The target was the MmyB-like transcription regulator ligand binding domain-containing protein from Actinomycetes.

Target sequence: MTELGETLRQSPLGVALTGDTTRYTGPARSIGYRWFTDPEVRQLYPTEDHPFLSRVFASGLREIVTLRGSGSRAAHFADLLLAQSAEFRSVWDDHEVGIRPHEVKRFIHPEVGLLELSCQTLLDPYQSHHLLVYTAVPGSESYEKLQLLSVIGTQALR

Starting minibinder sequence: GLDEVFADLNLSISEKEAAIAELEKYDDADTRIALIVLKYALLVQKKTGINEPYVLIVEPAYGSEDEDYEEVVDGIYVKKN

The two are predicted to dock like this:
Amino acid sequence: MTELGETLRQSPLGVALTGDTTRYTGPARSIGYRWFTDPEVRQLYPTEDHPFLSRVFASGLREIVTLRGSGSRAAHFADLLLAQSAEFRSVWDDHEVGIRPHEVKRFIHPEVGLLELSCQTLLDPYQSHHLLVYTAVPGSESYEKLQLLSVIGTQALR
Amino acid sequence: GLDEVFADLNLSISEKEAAIAELEKYDDADTRIALIVLKYALLVQKKTGINEPYVLIVEPAYGSEDEDYEEVVDGIYVKKN
């Protein structure tokens, strides 16, 4: 379960794909928070996907608030976003809960362009960690792009 | 360490099995995460022949709901669709 979308660790290929998302502090560690407060993050995703992603992030946060209650970190993040983002207020007022993201994730990379990746979530019950595993469909253009990224390695994105 | 596992997922089946056996001698948090990643990658490679680089992201799981996951191999839990 991705509670707030906070990155603890990334593989080198993960950093090559999205930049080092462990660099953020405070609420900005959450991708759901950055989605509504940092327009730079949206450049990682196709523009046509942005309205759906706003619904996924807001409804996902509402699902966590429902599970954890009004005193939770999730409720605190919702309060921060309600104060800061007109878009978040608008989407939140639709009262959607737990809209499932598309299993295929679409990313825009400045060097290789569009990547379409499958995501699988693994659970470590002893560590209380989610491991998100993104892969490309064998034989696809995204598969070749992912192989290229693994060879050229990470770029300094700061 | 975990960084080495992330970098070395392009291993043969026998190399993954050897890495798993070596890492199972330890019981720290990073080693447990590395073992899950290696065991999953090994499972995929054995079943499909696919050995590819993975994008891996680790997030906190603030209390998981068992009903959302199923065990696909001993000790490896995968989120249901």

All structures and binding outcomes described here were predicted by computation, not measured.

## Round 1: position 56

Binder Leu56 to Asp versus the starting design: predicted weaker. In the binder's first strand, Leu56 had rested against target Ser11 and Val133 while its backbone hydrogen-bonded to Ser11. The variant could not be placed reliably on the target, plausibly because a carboxylate is costly to bury beside a valine. The starting design remained the running best.

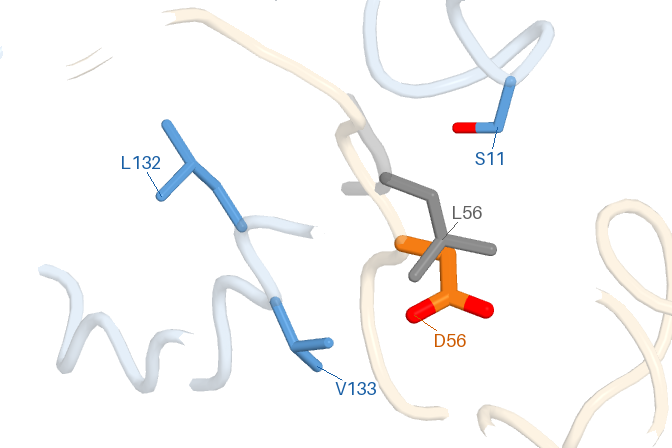
Binder Leu56 to Asp, with the old side chain in gray, the new one in orange, and target Ser11, Leu132 and Val133 in blue. These views use one predicted model apiece and draw its polar contacts as dashes; a bond that most other predictions lack is treated as absent in the text.

## Round 2: position 40

For Tyr40 to Asn, the computed binding verdict was strongly unfavorable. Tyr40, in the binder's third helix, had lain against target Leu122, and the variant had no dependable bound arrangement. A short, polar amide probably could not cover that leucine as the aromatic ring had.

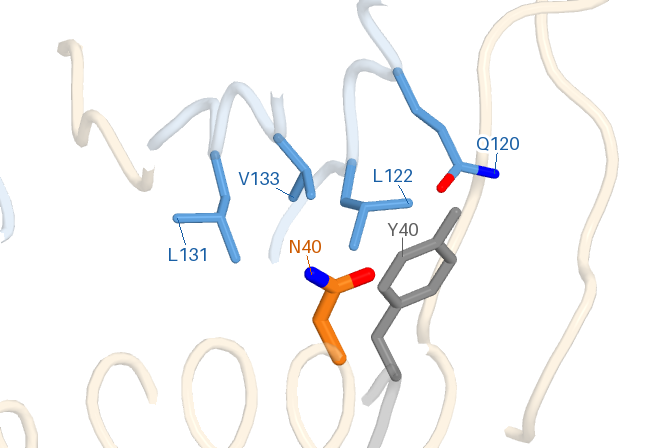
Binder Tyr40 to Asn, shown with target Gln120, Leu122, Leu131 and Val133.

## Round 3: positions 2, 55 and 56

The variant combining Leu2 to Lys, Val55 to Asp and Leu56 to Met was expected to bind far less avidly than the running best. Its position on the target was uncertain, leaving only the old contacts to consider. Leu2, in the binder's first helix, had touched target Arg9, which a lysine might repel. Val55, in the first strand, had nestled among target Leu13, Leu17 and Tyr134, a poor setting for a charge. Methionine kept position 56 nonpolar, but no substitution could be blamed or cleared individually.

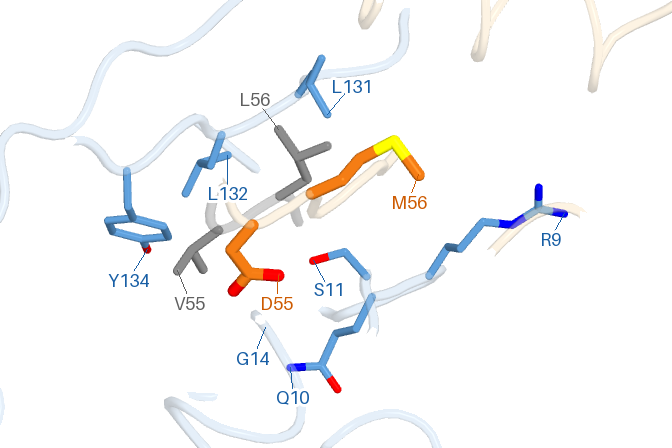
Binder Val55 to Asp and Leu56 to Met, with target residues including Ser11, Gly14, Leu131 and Tyr134.

## Round 4: position 66

With Asp66 to Leu, predicted engagement of the target intensified greatly, and the variant became the running best. Asp66, in a binder loop, had made no consistent target contact, and the leucine only grazed target Leu123. Elsewhere, binder Leu56 exchanged its packing against target Ser11 and Val133 for Leu131, while binder Ile57 and Val58 gained target Tyr134 and Leu131, respectively. Removing a charge near a nonpolar surface may have helped, but so light a contact did not explain the size of the gain.

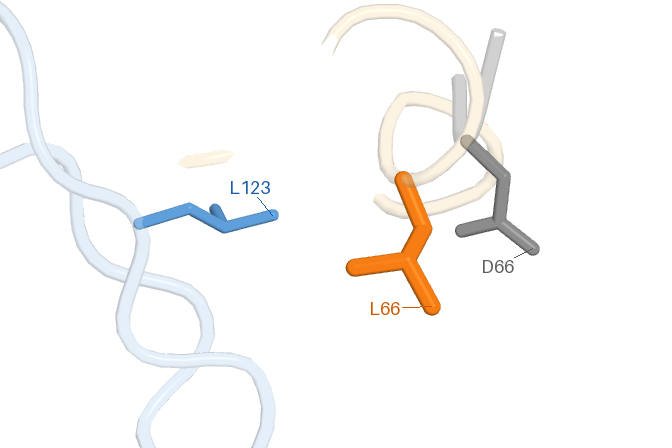
Binder Asp66 to Leu, shown with target Leu123.

## Round 5: position 61

Ala61 to His versus the running best: weaker in the prediction. Ala61, just past the binder's first strand, had fitted against target Ser128, His129 and His130. Histidine kept these contacts and the backbone bond to Ser128, reached target Leu123 and Gln127, and hydrogen-bonded to His130. However, binder Glu65 lost its own hydrogen bond and packing with that histidine, suggesting that the larger side chain displaced a useful neighbor.

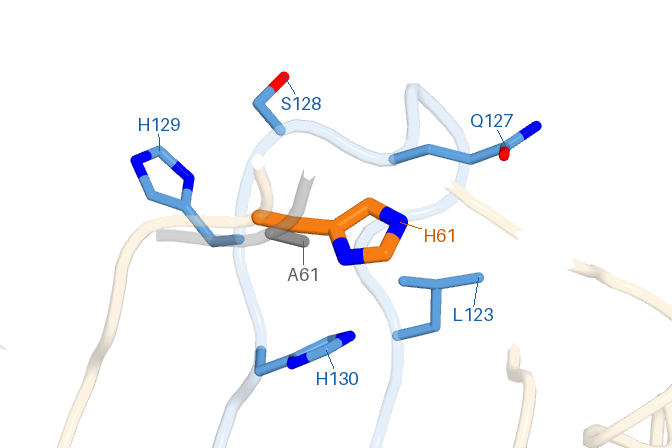
Binder Ala61 to His, shown with target Leu123, Gln127, Ser128, His129 and His130.

## Round 6: positions 29, 56 and 57

For Ala29 to Ile, Leu56 to Met and Ile57 to Met together, the predicted verdict was neutral, and none was carried forward. In the binder's third helix, Ile29 reached target His129, where alanine had had no regular partner. Binder Met56 kept target Leu131 and added Val133, while binder Met57 traded packing against target Thr7, Leu132 and Tyr134 for Thr18. Both strand positions kept their backbone hydrogen bonds. The changes may have been individually mild or may have offset one another.

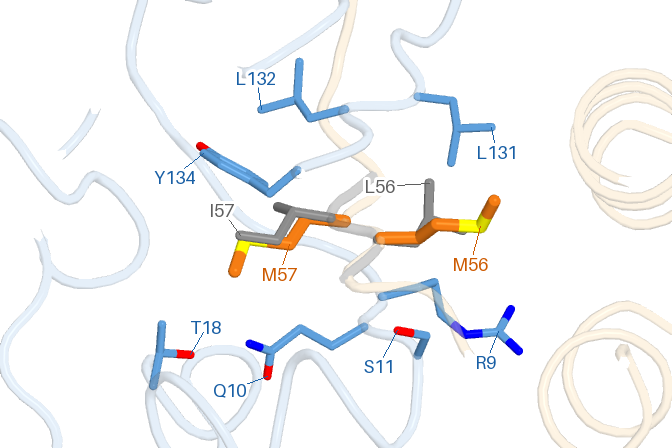
Binder Leu56 to Met and Ile57 to Met, with target residues including Ser11, Thr18, Leu131, Leu132 and Tyr134.

## Round 7: position 56

The Leu56 to Ser variant was predicted to bind much less avidly than the running best. Serine preserved the backbone hydrogen bonds to target Ser11 but lost leucine's contact with target Leu131. Together with the aspartate result, this suggested that the position needed a sizable hydrophobic side chain as well as backbone pairing.

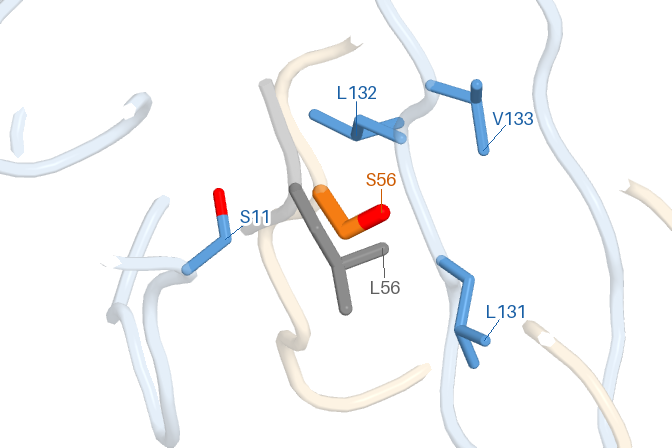
Binder Leu56 to Ser, shown with target Ser11, Leu131, Leu132 and Val133.

## Round 8: position 61

With Ala61 to Gln, modelled engagement of the target waned. Glutamine made the same contacts as alanine with target Ser128, His129 and His130, but binder Glu65 again lost its packing against His130, and binder Phe6 left target Pro12. As with histidine, the likely difficulty was limited room in this loop.

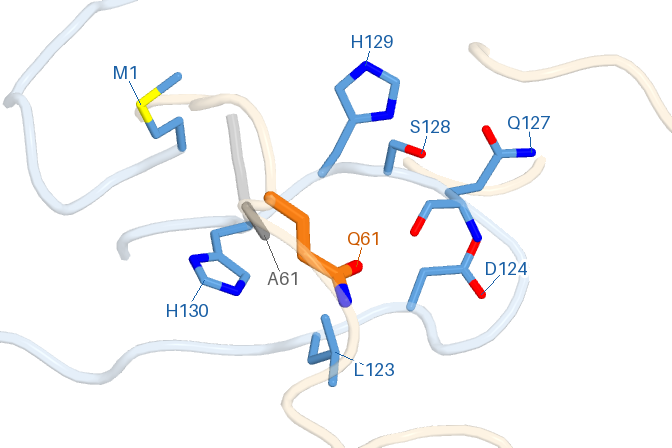
Binder Ala61 to Gln, with target residues including Gln127, Ser128, His129 and His130.

## Round 9: position 40

Tyr40 to Leu versus the running best: predicted to be far weaker. Tyrosine had covered target Leu122, whereas the leucine variant yielded no trustworthy complex. Since both a polar and an aliphatic replacement fared badly, the position seemed to depend on something particular to tyrosine, such as its reach, flat ring or hydroxyl.

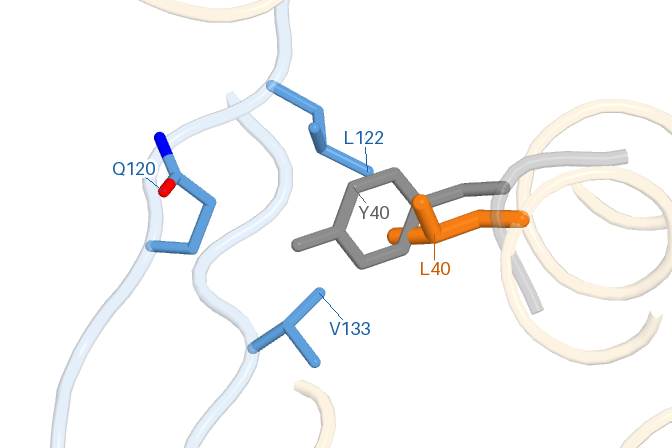
Binder Tyr40 to Leu, shown with target Gln120, Leu122 and Val133.

## Round 10: positions 29, 54 and 60

For Ala29 to His, Tyr54 to Ile and Pro60 to Met, the modelled binding verdict was heavily unfavorable. Binder His29 gained contact with target His129. Met60, in the binder's first strand, kept proline's contacts with target Glu6 and Leu8 and added a backbone hydrogen bond to Glu6. In the loop before that strand, Tyr54 had lain across target Val133 and Thr135 and bonded through its backbone to Ser11, but isoleucine only skimmed these residues. Losing the aromatic ring or proline's rigidity could have outweighed the additions, though neither was tested alone.

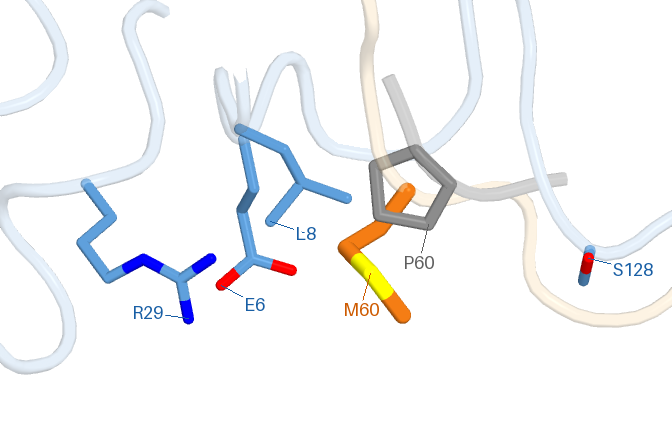
Binder Pro60 to Met, shown with target Glu6, Leu8, Arg29 and Ser128.

## Round 11: positions 33, 51 and 78

The variant with Ile33 to Val, Asn51 to Val and Val78 to Thr was expected to bind less avidly than the running best. In the binder's third helix, residue 33 shifted from target Leu131 to His129, and binder loop residue 51 lost a faint contact with target Tyr143. Thr78, in the binder's third strand, still met target Gln120 and Leu122 but brought a hydroxyl in place of a methyl group. Poorer hydrophobic coverage was a possible cause, with each substitution's share unknown.

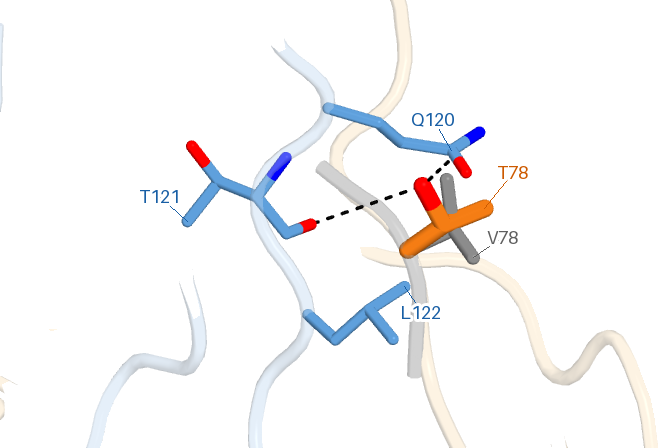
Binder Val78 to Thr, shown with target Gln120, Thr121 and Leu122.

## Round 12: position 52

With Glu52 to Val, predicted engagement persisted essentially unchanged, and the substitution was not kept. Both side chains at this binder loop position leaned on target Thr135 and Tyr143. The glutamate's charge therefore appeared to contribute little there.

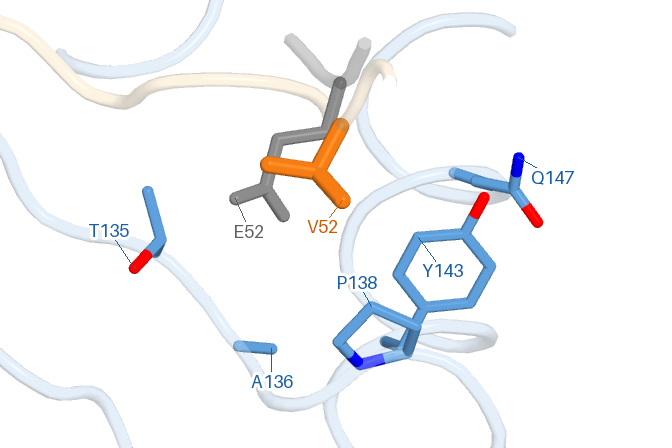
Binder Glu52 to Val, with target residues including Thr135, Pro138 and Tyr143.

## Round 13: position 53

Pro53 to Arg versus the running best: computed to be about equivalent, so proline stayed. In the same binder loop, proline had touched target Leu13, Gln147 and Ser150, while arginine retained only Gln147. Tolerance of so different a side chain suggested that this position carried little of the interface.

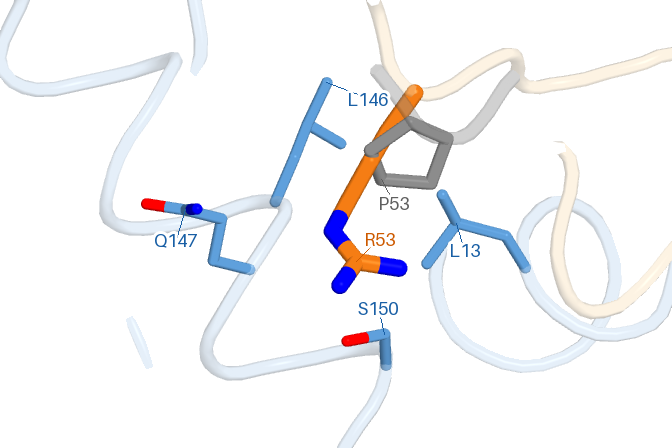
Binder Pro53 to Arg, shown with target Leu13, Leu146, Gln147 and Ser150.

## Round 14: position 52

For Glu52 to Tyr, the predicted binding verdict was favorable, and Tyr52 joined Leu66 in the running best. Tyrosine kept the contacts with target Thr135 and Tyr143 and extended to Pro138. Aromatic rings stack well against proline, which may explain why tyrosine helped where the shorter valine had not. Packing also shifted along the third helix, where binder Val37 and Tyr40 gained target Leu131 and Val133, respectively, while binder Ile33 and Ile36 lost Leu131.

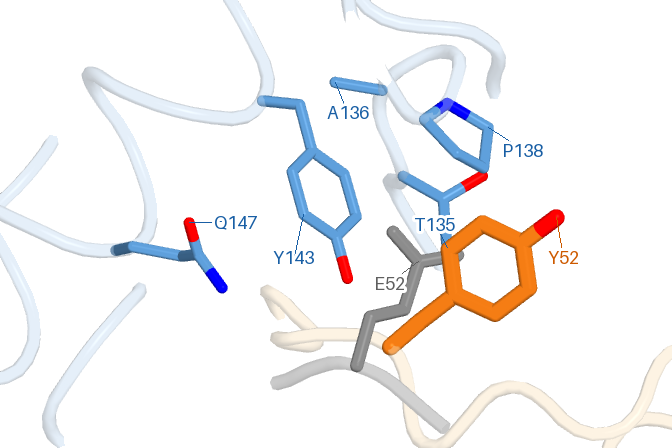
Binder Glu52 to Tyr, with target residues including Thr135, Pro138 and Tyr143.

## Round 15: positions 37, 55 and 56

The variant with Val37 to Ala, Val55 to Ile and Leu56 to Phe was expected to bind about as well as the running best and was set aside. Binder Ala37 only brushed target Leu131, which valine had contacted fully. Binder Ile55 kept target Leu13, Gly14, Leu17 and Tyr134, and binder Phe56 kept target Ser11, Leu131 and Val133, with backbone bonds intact. At least in this combination, the strand seemed to accept larger hydrophobic side chains.

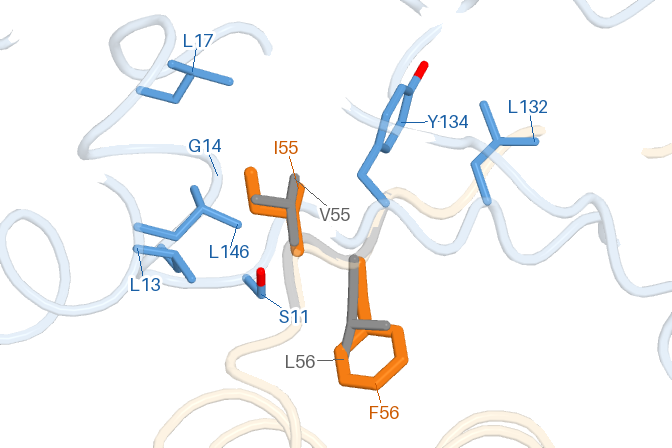
Binder Val55 to Ile and Leu56 to Phe, with target residues including Ser11, Leu13, Gly14, Leu17 and Tyr134.

## Round 16: positions 36, 37 and 76

With Ile36 to Leu, Val37 to Ala and Ile76 to Val, modelled engagement intensified, and all three entered the running best. Binder Leu36 held target Leu122 and Asp124 and added Leu131, from which binder Ala37 largely withdrew. In the binder's third strand, Val76 gave up a marginal contact with target Leu122. Elsewhere, binder Phe6 moved from target Arg9 to Leu131, binder Asp27 hydrogen-bonded to target Tyr126, and binder Arg32 formed a salt bridge with target Asp124. The third helix may have settled more snugly, but the gain could be credited only to the set.

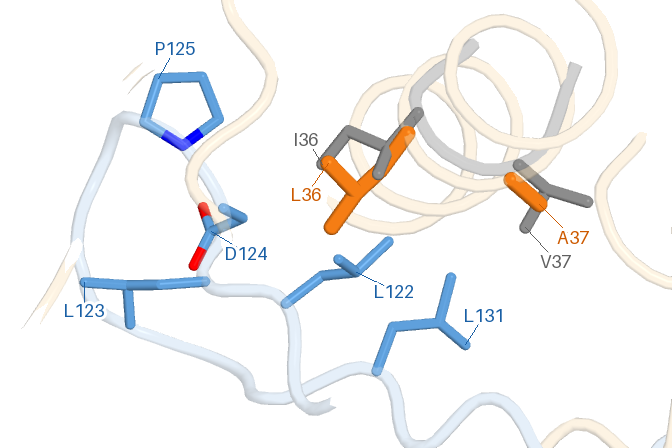
Binder Ile36 to Leu and Val37 to Ala, with target residues including Leu122, Asp124 and Leu131.

## The overall best design

The round 16 variant ranked highest and was predicted to bind far better than the start, with a confidently modelled interface. It carried Ile36 to Leu, Val37 to Ala, Glu52 to Tyr, Asp66 to Leu and Ile76 to Val.

Final sequence: GLDEVFADLNLSISEKEAAIAELEKYDDADTRIALLALKYALLVQKKTGINYPYVLIVEPAYGSELEDYEEVVDGVYVKKN

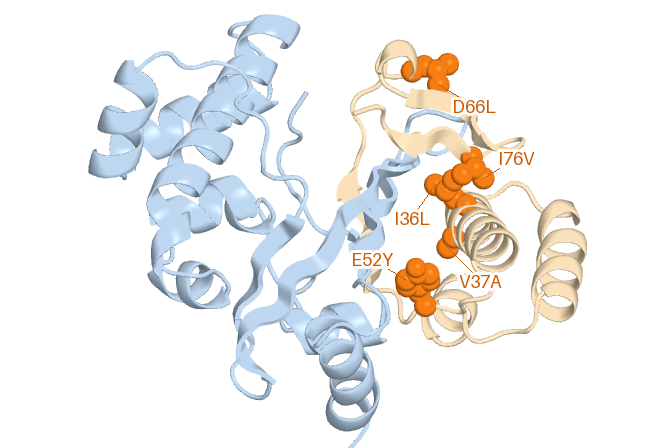
The final complex, with the target in pale blue, the binder in pale orange, and side chains that differ from the start as orange spheres.

## What this target wants from a binder

The predictions favored backbone pairing supported by hydrophobic side chains. Binder residues 55 to 61 hydrogen-bonded to target Leu8, Arg9 and Ser11 on one side and Ser128, His130, Leu132 and Tyr134 on the other. Binder Tyr77 and Lys79 paired with target Leu123 and Thr121, and binder Asp3 and Asp30 formed salt bridges with target Arg9, although these residues were never varied.

Along the binder's first strand, the predictions favored nonpolar residues at 55 and 56. Valine and leucine served, and isoleucine at 55 and methionine or phenylalanine at 56 were tolerated within combinations. In the loops, they favored a small alanine at 61, a tyrosine at 52 that reached target Pro138, and leucine over aspartate at 66, the largest gain though a poorly explained one. In the third helix, they favored Tyr40 against target Leu122, and Leu36 with Ala37 when accompanied by Val76 in the third strand.

The binder substitutions that the predictions argued against most directly were aspartate or serine at 56, asparagine or leucine at 40, and histidine or glutamine at 61. Aspartate at 55 and loss of Tyr54 also warranted caution, although each was seen only alongside other substitutions.